Researcher: The target is a pyocin immunity protein from the Pseudomonas putida group, possibly just one domain of it, and the binder is a nanobody.

Target sequence: MNITQLKTYLDNLGRPLDELVAESIFPSGPILEPFPESLSIFIEPVPGLTASFWAETRAFESISVLLVEGFSEAPVYAHALPEPYSVCKSRESALKIFGEPMLSKGPFKMPIVLQELGGWDKFALTSMGYPELAIVVDYDVQLNVTGFAFTVKETGYERDRAEAQSLIAASEPHRS

Starting nanobody: EVQLVESGGGLVQAGGSLRLSCVASGITISPENVAWYRQPPGNERDWVATILENRVYFADSVKGRFTVSRDNAKNTLYLQMNSLEPEDTATYYCWDFYLDIWGQGTLVTVSS

Folding the sequences together gives this model.
């Protein structure tokens, strides 16, 4: 994917699926659900590239790129990415390129996950000219980059989880 | 209080079926961040299934026998277990790995 194609996706995050198909930004191909009544729905424009939409609003919330074959049978994205994403190969590189993450989940915080999840960082894309967007960088256990997700700043799932985390913090007896 | 609660476990004969439920209070269950694990008696927790984006992945030992579904009206995620074998005997857990929240577990016993 060249920089112009990436820009097209980033400029259209937040827009309804039906408008994006009508404008030929996404193909009219099959809409994917992992199971019945899933809260997110998906399009795979090409193997290894997955667009996610919030099912209730049909809003385009994320475009994900899988770079490394994992434990799953999911296809890997076979094409080059533009700079700086093409040279972002490790967590060390991601920190240099994007700065301090807004949110992180480390691999040492998941000791019972036998699937070798390496965690992730979420960065603001402000330095890339997209102050209303974020990027999630996924890692293996060696902190090599396995994929990217370009997102709206807060997806439907993230809104629900932020509410849950606030409820957990308010309900925890850390003061008593 | 935000909690995950599994239910639907019990005693079943080999070849039978059970449907486990995972219900969250105070949040919408995310299919992108849920895994099912099981802990056989006296053993470590084993991976069963993971939901990642548009795909569901299963351990080889359960592939083709187990499926996942959701009921939005009940905010409930299901694990459908068919063709059960004695080796499937375990306590089953749902886990939201984004929030790092585990349920209390539900016991499944498969008799010969």
């Amino acid at each position: 994917m060249n920089i112009t194609q990436l820009k097209t996706y980033l400029d259209n995050l937040g827009r309804p699926l039906d408008e994006l198909v009508a404008e030929s930004i996404f193909p009219s191909g099959p809409i994917l659900e992992p199971f019945p009544e899933s809260l997110s729905i998906f399009i795979e424009p090409v193997p290894g590239l997955t667009a996610s939409f919030w099912a209730e609003t049909r809003a385009f919330e994320s475009i994900s790129v899988l770079l490394v074959e994992g434990f799953s049978e999911a296809p890997v994205y076979a094409h080059a990415l533009p700079e700086p994403y093409s040279v972002c190969k490790s967590r060390e590189s991601a920190l240099k390129i994007f700065g301090e993450p807004m949110l992180s989940k480390g691999p040492f915080k998941m000791p019972i996950v036998l699937q070798e999840l390496g965690g992730w960082d979420k960065f603001a894309l402000t330095s890339m000219g997209y102050p209303e967007l974020a990027i999630v960088v996924d890692y293996d256990v060696q902190l090599n980059v396995t994929g990217f997700a370009f997102t709206v700043k807060e997806t439907g799932y993230e809104r629900d989880r932020a509410e849950a985390q606030s409820l957990i913090a308010a309900s925890e007896p850390h003061r008593s | 209080e935000v909690q995950l609660v599994e239910s639907g476990g019990g005693l079943v004969q080999a070849g039978g079926s059970l449907r486990l439920s995972c219900v969250a209070s105070g949040i919408t269950i995310s299919p992108e961040n849920v895994a099912w694990y099981r802990q056989p008696p006296g053993n470590e927790r084993d991976w069963v299934a993971t939901i990642l984006e548009n795909r569901v992945y299963f351990a080889d030992s359960v592939k083709g026998r187990f499926t996942v579904s959701r009921d939005n009206a009940k905010n409930t995620l299901y694990l459908q277990m068919n063709s059960l074998e004695p080796e499937d005997t375990a306590t089953y857990y749902c886990w939201d790995f984004y929030l790092d929240i585990w349920g209390q577990g539900t016991l499944v016993t498969v008799s010969s």

What is the site like?

Modeller: It spans strands bearing the target's Phe42, Glu44 and Trp120, loops bearing Phe35 and Phe71, and a helix bearing Tyr157. The nanobody uses its three binding loops, the CDRs, and some framework. Numbering is sequential along each chain and follows no antibody scheme. All structures and outcomes here are computed, and none has been measured.

Researcher: The first design changes asparagine 54 to phenylalanine in CDR2. The asparagine touches the target's Phe42 and hydrogen-bonds to Glu44. Does the mutation reduce predicted affinity?

Modeller: No, it raises it, making this the current lead. The ring lies against the target's Leu32, Glu33, Phe42, Glu44 and Thr50. Covering that partly hydrophobic patch probably outweighs the lost hydrogen bond.

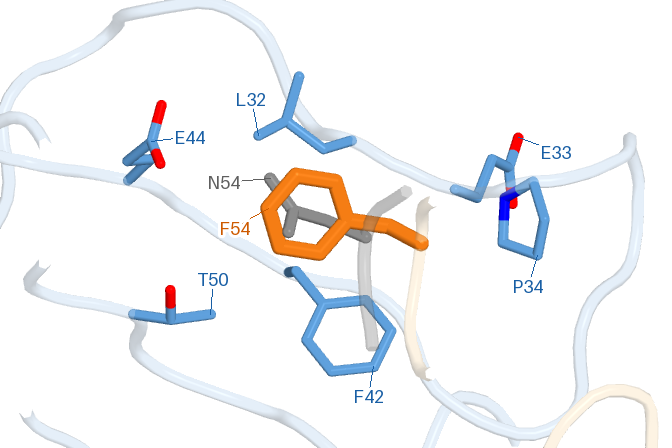
Asparagine 54 to phenylalanine, with the old side chain gray, the new one orange, and target residues including Leu32, Phe42 and Glu44 blue. Each close-up shows one of several predicted models, with close polar atoms joined by dashes; some don't hold up in repeat predictions, and the text doesn't count them.

Researcher: Take serine 30 to asparagine in CDR1, with phenylalanine 54 to isoleucine. The serine touches the target's Arg161, and the ring covers that patch. Is predicted binding tighter, looser or the same?

Modeller: Looser, so neither is kept. No reliable binding arrangement emerges. Branched isoleucine may be a poor substitute for a flat ring, but the pair doesn't isolate the cause.

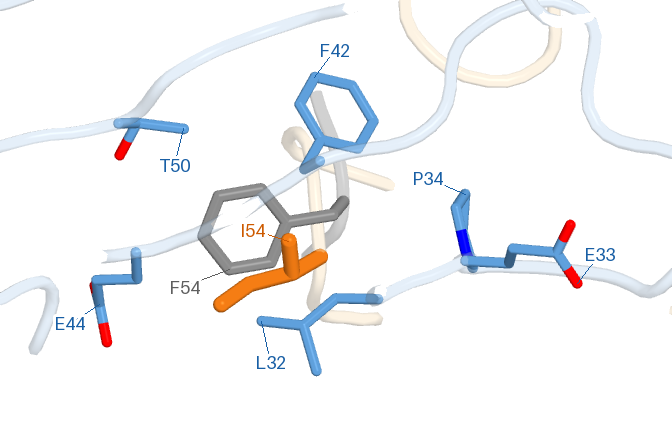
Phenylalanine 54 to isoleucine, with the target's Leu32, Phe42, Glu44 and Thr50.

Researcher: Now serine 30 to asparagine comes with tyrosine 98 to lysine in CDR3. Both old residues touch the target's Arg161. Where does this stand against the current lead?

Modeller: Ahead in predicted binding, and both mutations carry forward. The nanobody shifts, bringing Asn30 against the target's Tyr157. Lys98 forms a salt bridge with the target's Asp138 and rests on Trp120, with a backbone hydrogen bond there too. Charge pairing plausibly helps, though the credit can't be divided. Asn30 looks tolerable, which casts suspicion on the earlier isoleucine.

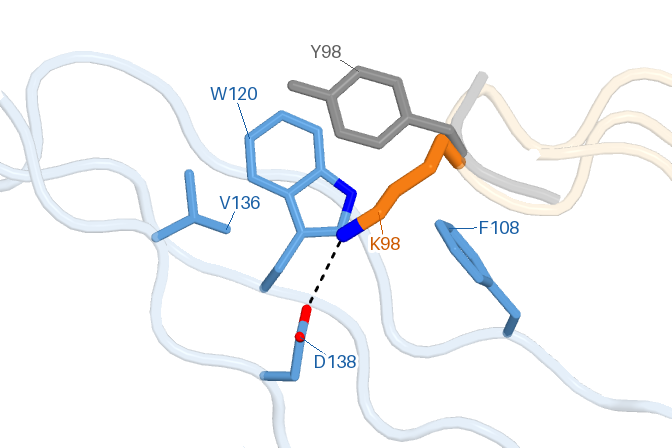
Tyrosine 98 to lysine near the target's Trp120 and Asp138, with the old binder laid onto the new pose.

Researcher: Phenylalanine 97 in CDR3 contacts the target's Phe71 and Leu117. Does changing it to leucine cost any predicted affinity?

Modeller: No, it stays about the same, and the current lead stands. Leucine keeps the Leu117 contact and loses Phe71, suggesting that a smaller hydrophobic group suffices here.

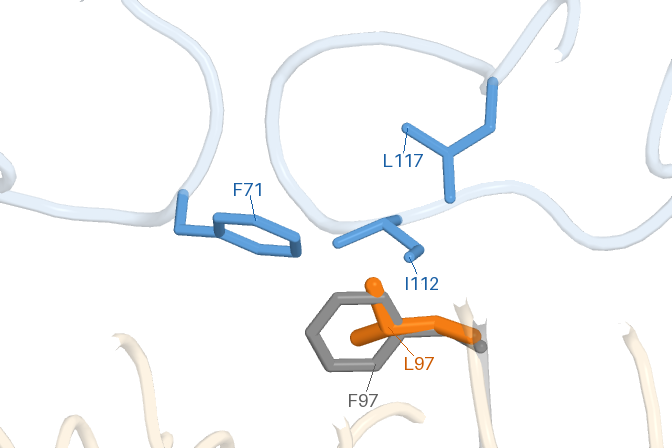
Phenylalanine 97 to leucine, with the target's Phe71, Ile112 and Leu117.

Researcher: What is the verdict on leucine 52 to arginine in CDR2? The leucine only grazes the target's Ser72 and Ala74.

Modeller: Tighter, by prediction, and this becomes the current lead. Arginine just brushes the target's Leu66 and Glu116, while the binder's Trp102 gains contact with the target's Met110. Attraction to Glu116 is conceivable, but no salt bridge appears, and the contacts don't really explain the gain.

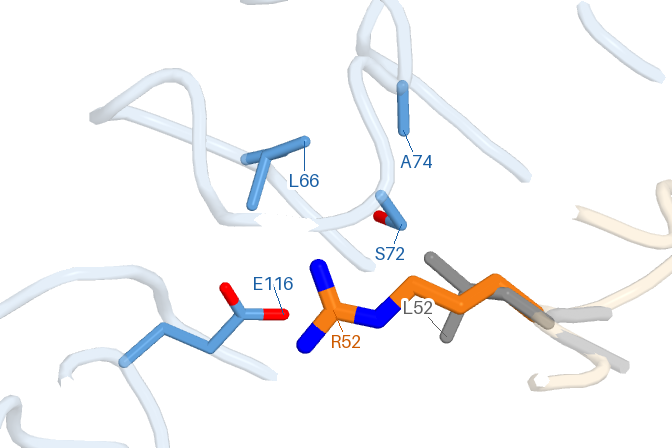
Leucine 52 to arginine, with the target's Leu66, Ser72, Ala74 and Glu116.

Researcher: Where does phenylalanine 54 to leucine place the design? The ring still covers the patch around the target's Leu32 and Phe42.

Modeller: Far behind in predicted binding, so phenylalanine stays. Leucine reaches the target's Leu32, Phe42 and Glu44 but misses Glu33 and Thr50. Taken with the asparagine and isoleucine designs, this suggests that the patch needs a broad ring and that hydrophobicity alone is insufficient.

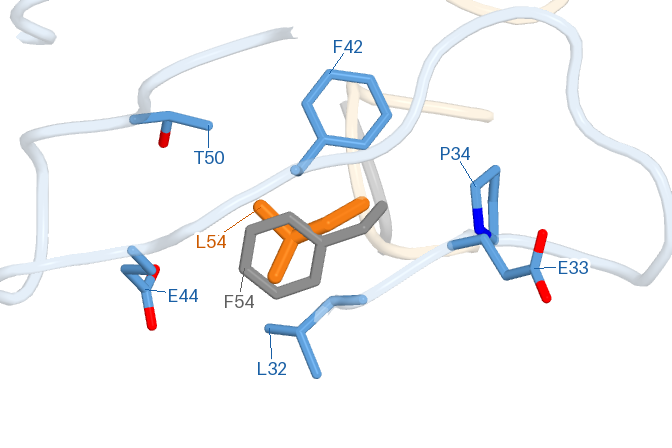
Phenylalanine 54 to leucine, with the target's Leu32, Glu33, Phe42, Glu44 and Thr50.

Researcher: Consider glutamate 53 to proline in CDR2, with lysine 98 to phenylalanine. The glutamate touches the target's Phe42 and hydrogen-bonds to Thr50, and the lysine engages Trp120 and Asp138. Does predicted affinity fall?

Modeller: Yes, sharply, and both are dropped. The complex has no dependable predicted arrangement. Proline could distort CDR2, and phenylalanine cannot form a salt bridge, so either or both may be responsible.

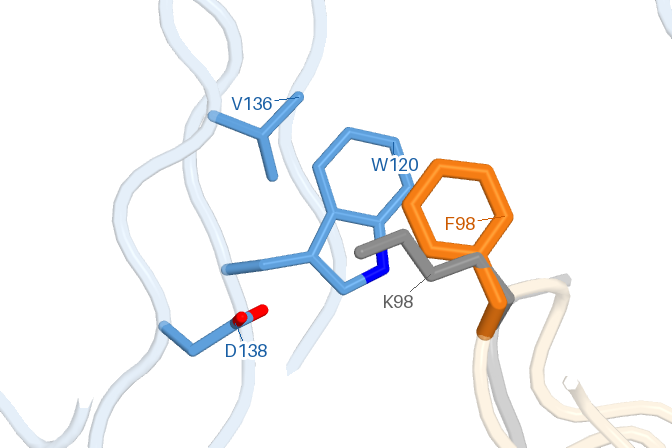
Lysine 98 to phenylalanine near the target's Trp120, Val136 and Asp138, with the variant laid onto the earlier design's pose.

Researcher: Threonine 28 in CDR1 rests against the target's Tyr157. Is threonine 28 to leucine tighter, looser or the same?

Modeller: About the same in predicted binding, so threonine stays. Leu28 makes a backbone hydrogen bond to that tyrosine. Such a bond needs no particular side chain, which may be why the extra bulk adds little.

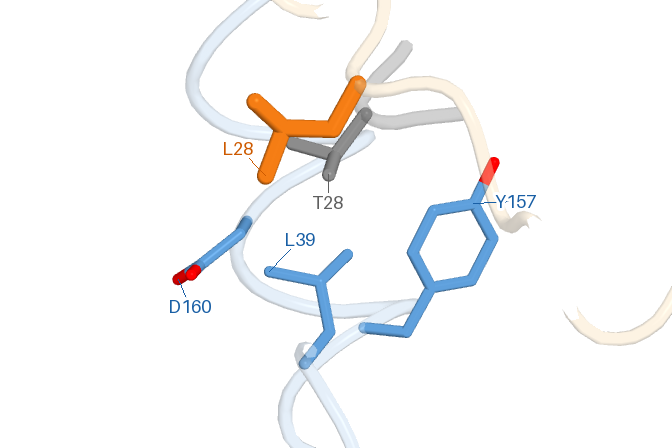
Threonine 28 to leucine, with the target's Leu39, Tyr157 and Asp160.

Researcher: Another design pairs arginine 52 to glutamine with lysine 98 to phenylalanine. The arginine skims the target's Leu66 and Glu116, and the lysine holds Trp120 and Asp138. How does it compare with the current lead?

Modeller: It is predicted to fall behind, and neither is kept. The nanobody shifts, leaving Gln52 in faint contact with the target's Ser72, Met110 and Ile112. Phe98 lies against the target's Arg161 and Gln165, much as the original tyrosine sat by Arg161. Losing the Asp138 salt bridge is a plausible cause, although two positive charges disappear together.

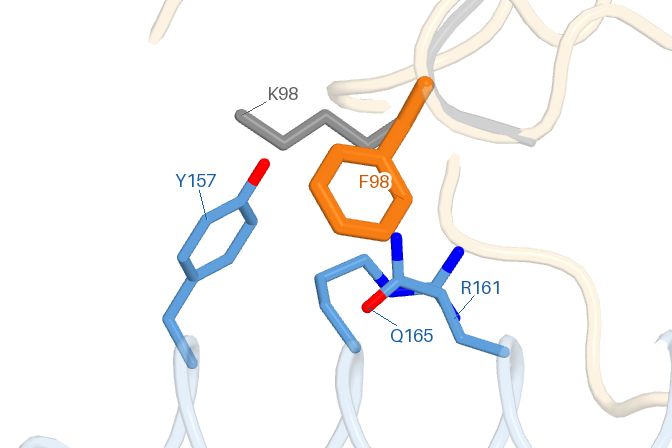
Lysine 98 to phenylalanine near the target's Tyr157, Arg161 and Gln165, with the old binder laid onto the new pose.

Researcher: Does glutamate 53 to methionine weaken predicted binding? The glutamate contacts the target's Phe42 and Thr50, hydrogen-bonding to the latter.

Modeller: No, it leaves it much as it is, and the current lead holds. Methionine touches both residues without the hydrogen bond. The charge and the bond seem dispensable, perhaps because nonpolar contact compensates.

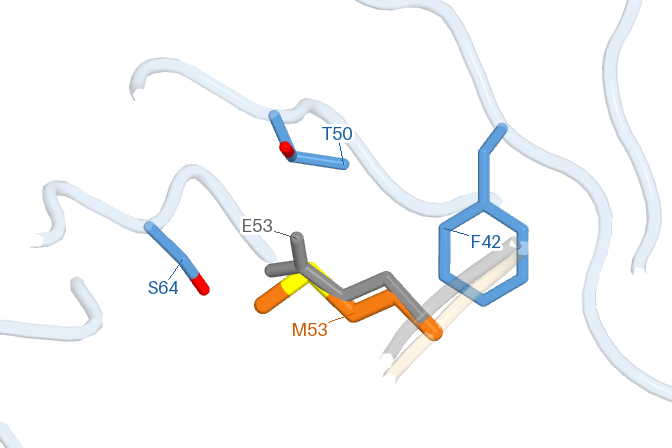
Glutamate 53 to methionine, with the target's Phe42, Thr50 and Ser64.

Researcher: Give a verdict on asparagine 30 to aspartate with isoleucine 51 to phenylalanine in CDR2. The asparagine touches the target's Tyr157, and the isoleucine touches Pro34 and Phe35.

Modeller: Much looser, as modelled, so both are discarded. The new residues keep those partners, but the binder's Glu53 loses its packing against the target's Phe42 and Thr50, and the binder's Phe54 loses Glu33. A bulky ring may displace CDR2, or a negative charge may suit this acid-rich target poorly. The design can't separate the two.

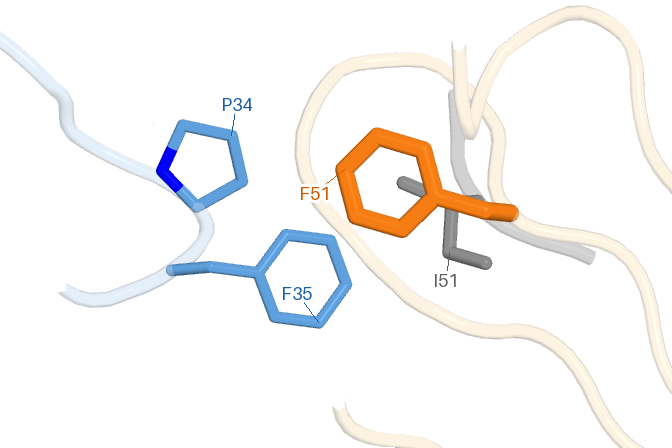
Isoleucine 51 to phenylalanine, with the target's Pro34 and Phe35.

Researcher: Tyrosine 57 in CDR2 sits against the target's Ala74. Where does tyrosine 57 to arginine stand?

Modeller: Roughly level in predicted binding, and it isn't adopted. Arginine touches the target's Ser72, forms a salt bridge with Glu73 and hydrogen-bonds to the backbone of Phe71. However, the binder's Trp47 loses contact with that phenylalanine. Such losses, and the cost of pulling water off charged groups, may cancel the new bonds.

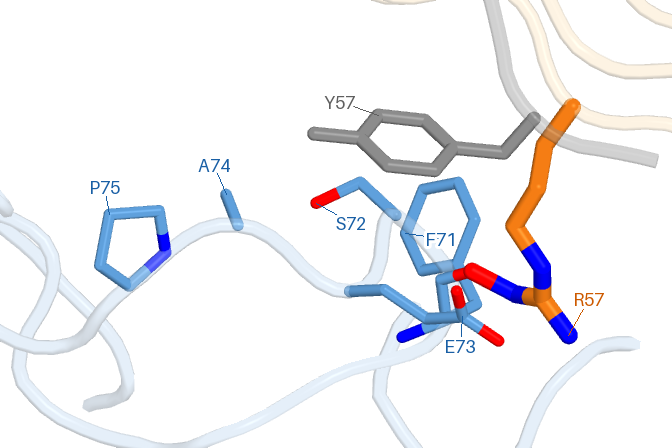
Tyrosine 57 to arginine, with the target's loop from Phe71 to Pro75.

Researcher: Does isoleucine 51 to threonine lower predicted affinity, given that the isoleucine lies on the target's Pro34 and Phe35?

Modeller: No, it is about unchanged, and isoleucine stays. Threonine keeps both contacts. A compact branched side chain seems enough, consistent with phenylalanine possibly being too large.

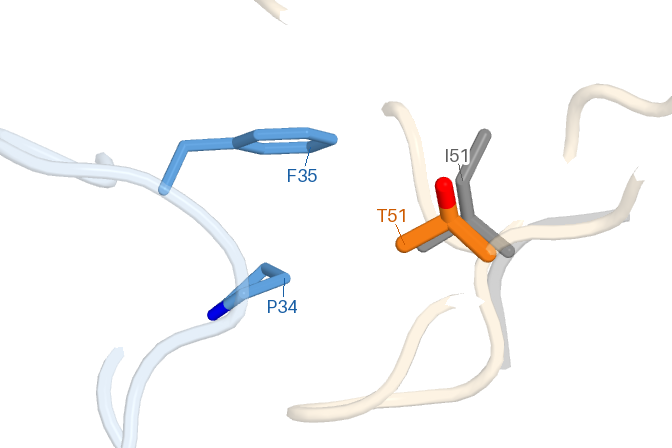
Isoleucine 51 to threonine, with the target's Pro34 and Phe35.

Researcher: Proline 31 in CDR1 also touches the target's Phe35. What is the verdict on proline 31 to threonine?

Modeller: Predicted binding is about the same, so proline remains. Threonine keeps that contact and adds a hydrogen bond to the target's Tyr157. The bond may merely replace one to water, or be offset by a more flexible loop.

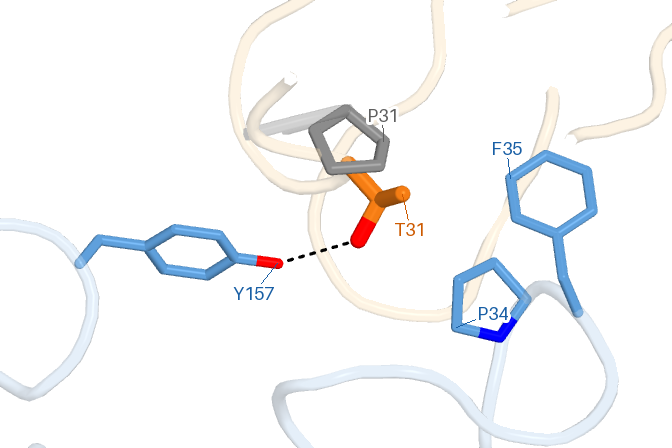
Proline 31 to threonine, with the target's Pro34, Phe35 and Tyr157.

Researcher: Take glutamate 32 to valine in CDR1, with lysine 98 to glycine. The glutamate touches the target's Phe42, and the lysine meets Trp120 and Asp138. Where does that leave the design?

Modeller: Far behind the current lead in predicted binding, and both are rejected. The nanobody shifts, Val32 meets the target's Tyr157, and Gly98 hardly reaches Tyr157 and Gln165. Every design that removes Lys98 fares worse, which suggests it is an anchor, though each also carries another mutation.

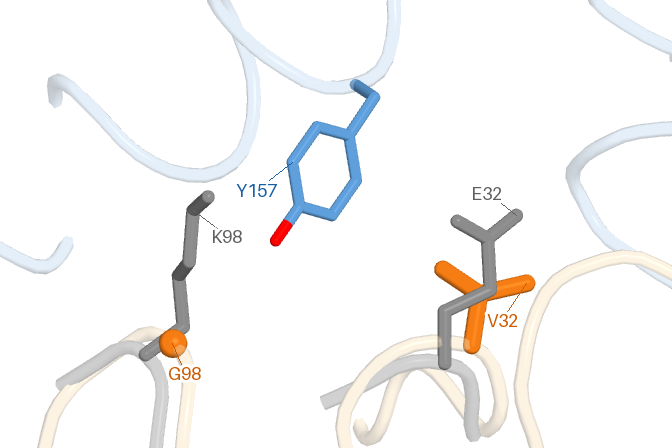
Lysine 98 to glycine and glutamate 32 to valine near the target's Tyr157, with the old binder laid onto the new pose.

Researcher: Now glutamate 53 to phenylalanine comes with valine 56 to isoleucine, both in CDR2. The glutamate contacts the target's Phe42 and Thr50, while the valine has no lasting partner. Is predicted affinity reduced?

Modeller: No, it rises, and this becomes the current lead. Phe53 lies against the target's Phe42, Thr50 and Ser64, and the longer Ile56 reaches Phe35. Both plausibly bury more nonpolar surface. Methionine at 53 gave no gain, so the ring, the isoleucine or their combination could be responsible.

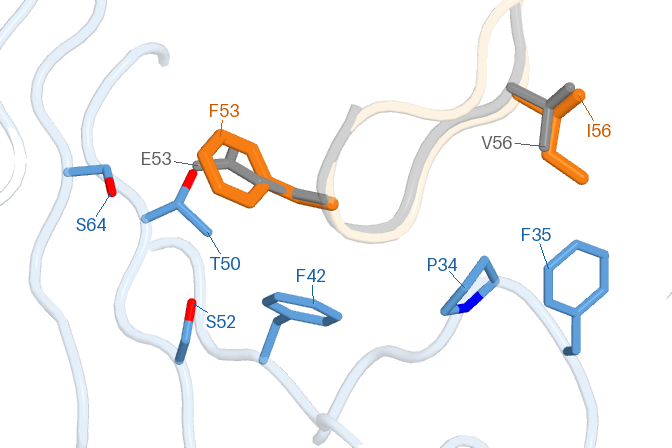
Glutamate 53 to phenylalanine and valine 56 to isoleucine, with the target's Phe35, Phe42, Thr50 and Ser64.

Researcher: Aspartate 100 in CDR3 touches the target's Phe108. Is aspartate 100 to asparagine tighter, looser or the same?

Modeller: About the same by prediction, so aspartate stays. The similarly shaped asparagine keeps that contact, suggesting that the charge matters little here.

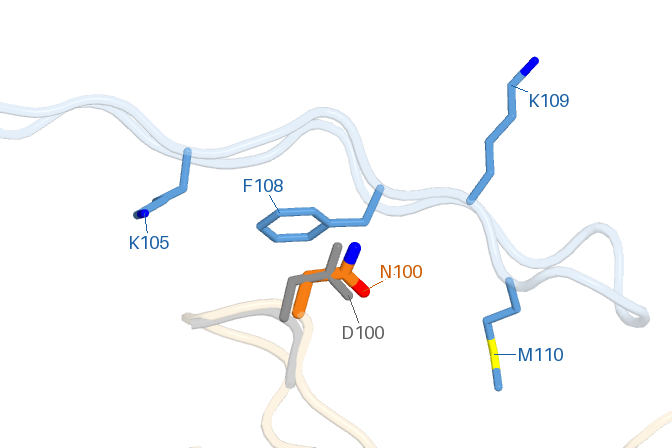
Aspartate 100 to asparagine, with the target's Lys105, Phe108, Lys109 and Met110.

Researcher: Which design is best overall?

Modeller: The one carrying Asn30, Arg52, Phe53, Phe54, Ile56 and Lys98. It is predicted to bind far better than the starting nanobody, and its interface is modelled with confidence.

Final sequence: EVQLVESGGGLVQAGGSLRLSCVASGITINPENVAWYRQPPGNERDWVATIRFFRIYFADSVKGRFTVSRDNAKNTLYLQMNSLEPEDTATYYCWDFKLDIWGQGTLVTVSS

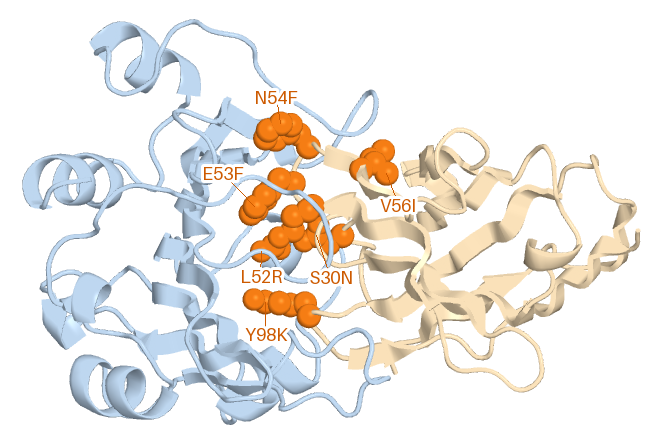
The whole final complex, with the target pale blue, the binder pale orange and side chains that differ from the start as orange spheres.

Researcher: What does this target want from a binder?

Modeller: The predictions favor aromatic coverage around the target's Phe42, most clearly from phenylalanine at binder position 54, with another at 53 in the best design. The target's Phe35 is surrounded by the binder's Pro31, Ile51, Ile56 and framework residues, and compact side chains suit 31 and 51. In CDR3, the predictions favor lysine at 98, pairing with the target's Asp138 beside Trp120, while a hydrophobic residue at 97 meets Leu117. They also favor arginine at 52, for unclear reasons. Binder positions 28, 57 and 100 tolerate the substitutions tried, and extra polar bonds at 31 or 57 bring no predicted gain.

The predictions argue against swapping the ring at 54 for an aliphatic side chain. Less certainly, because these mutations come in pairs, they argue against removing Lys98 or introducing proline at 53, phenylalanine at 51, aspartate at 30 or valine at 32.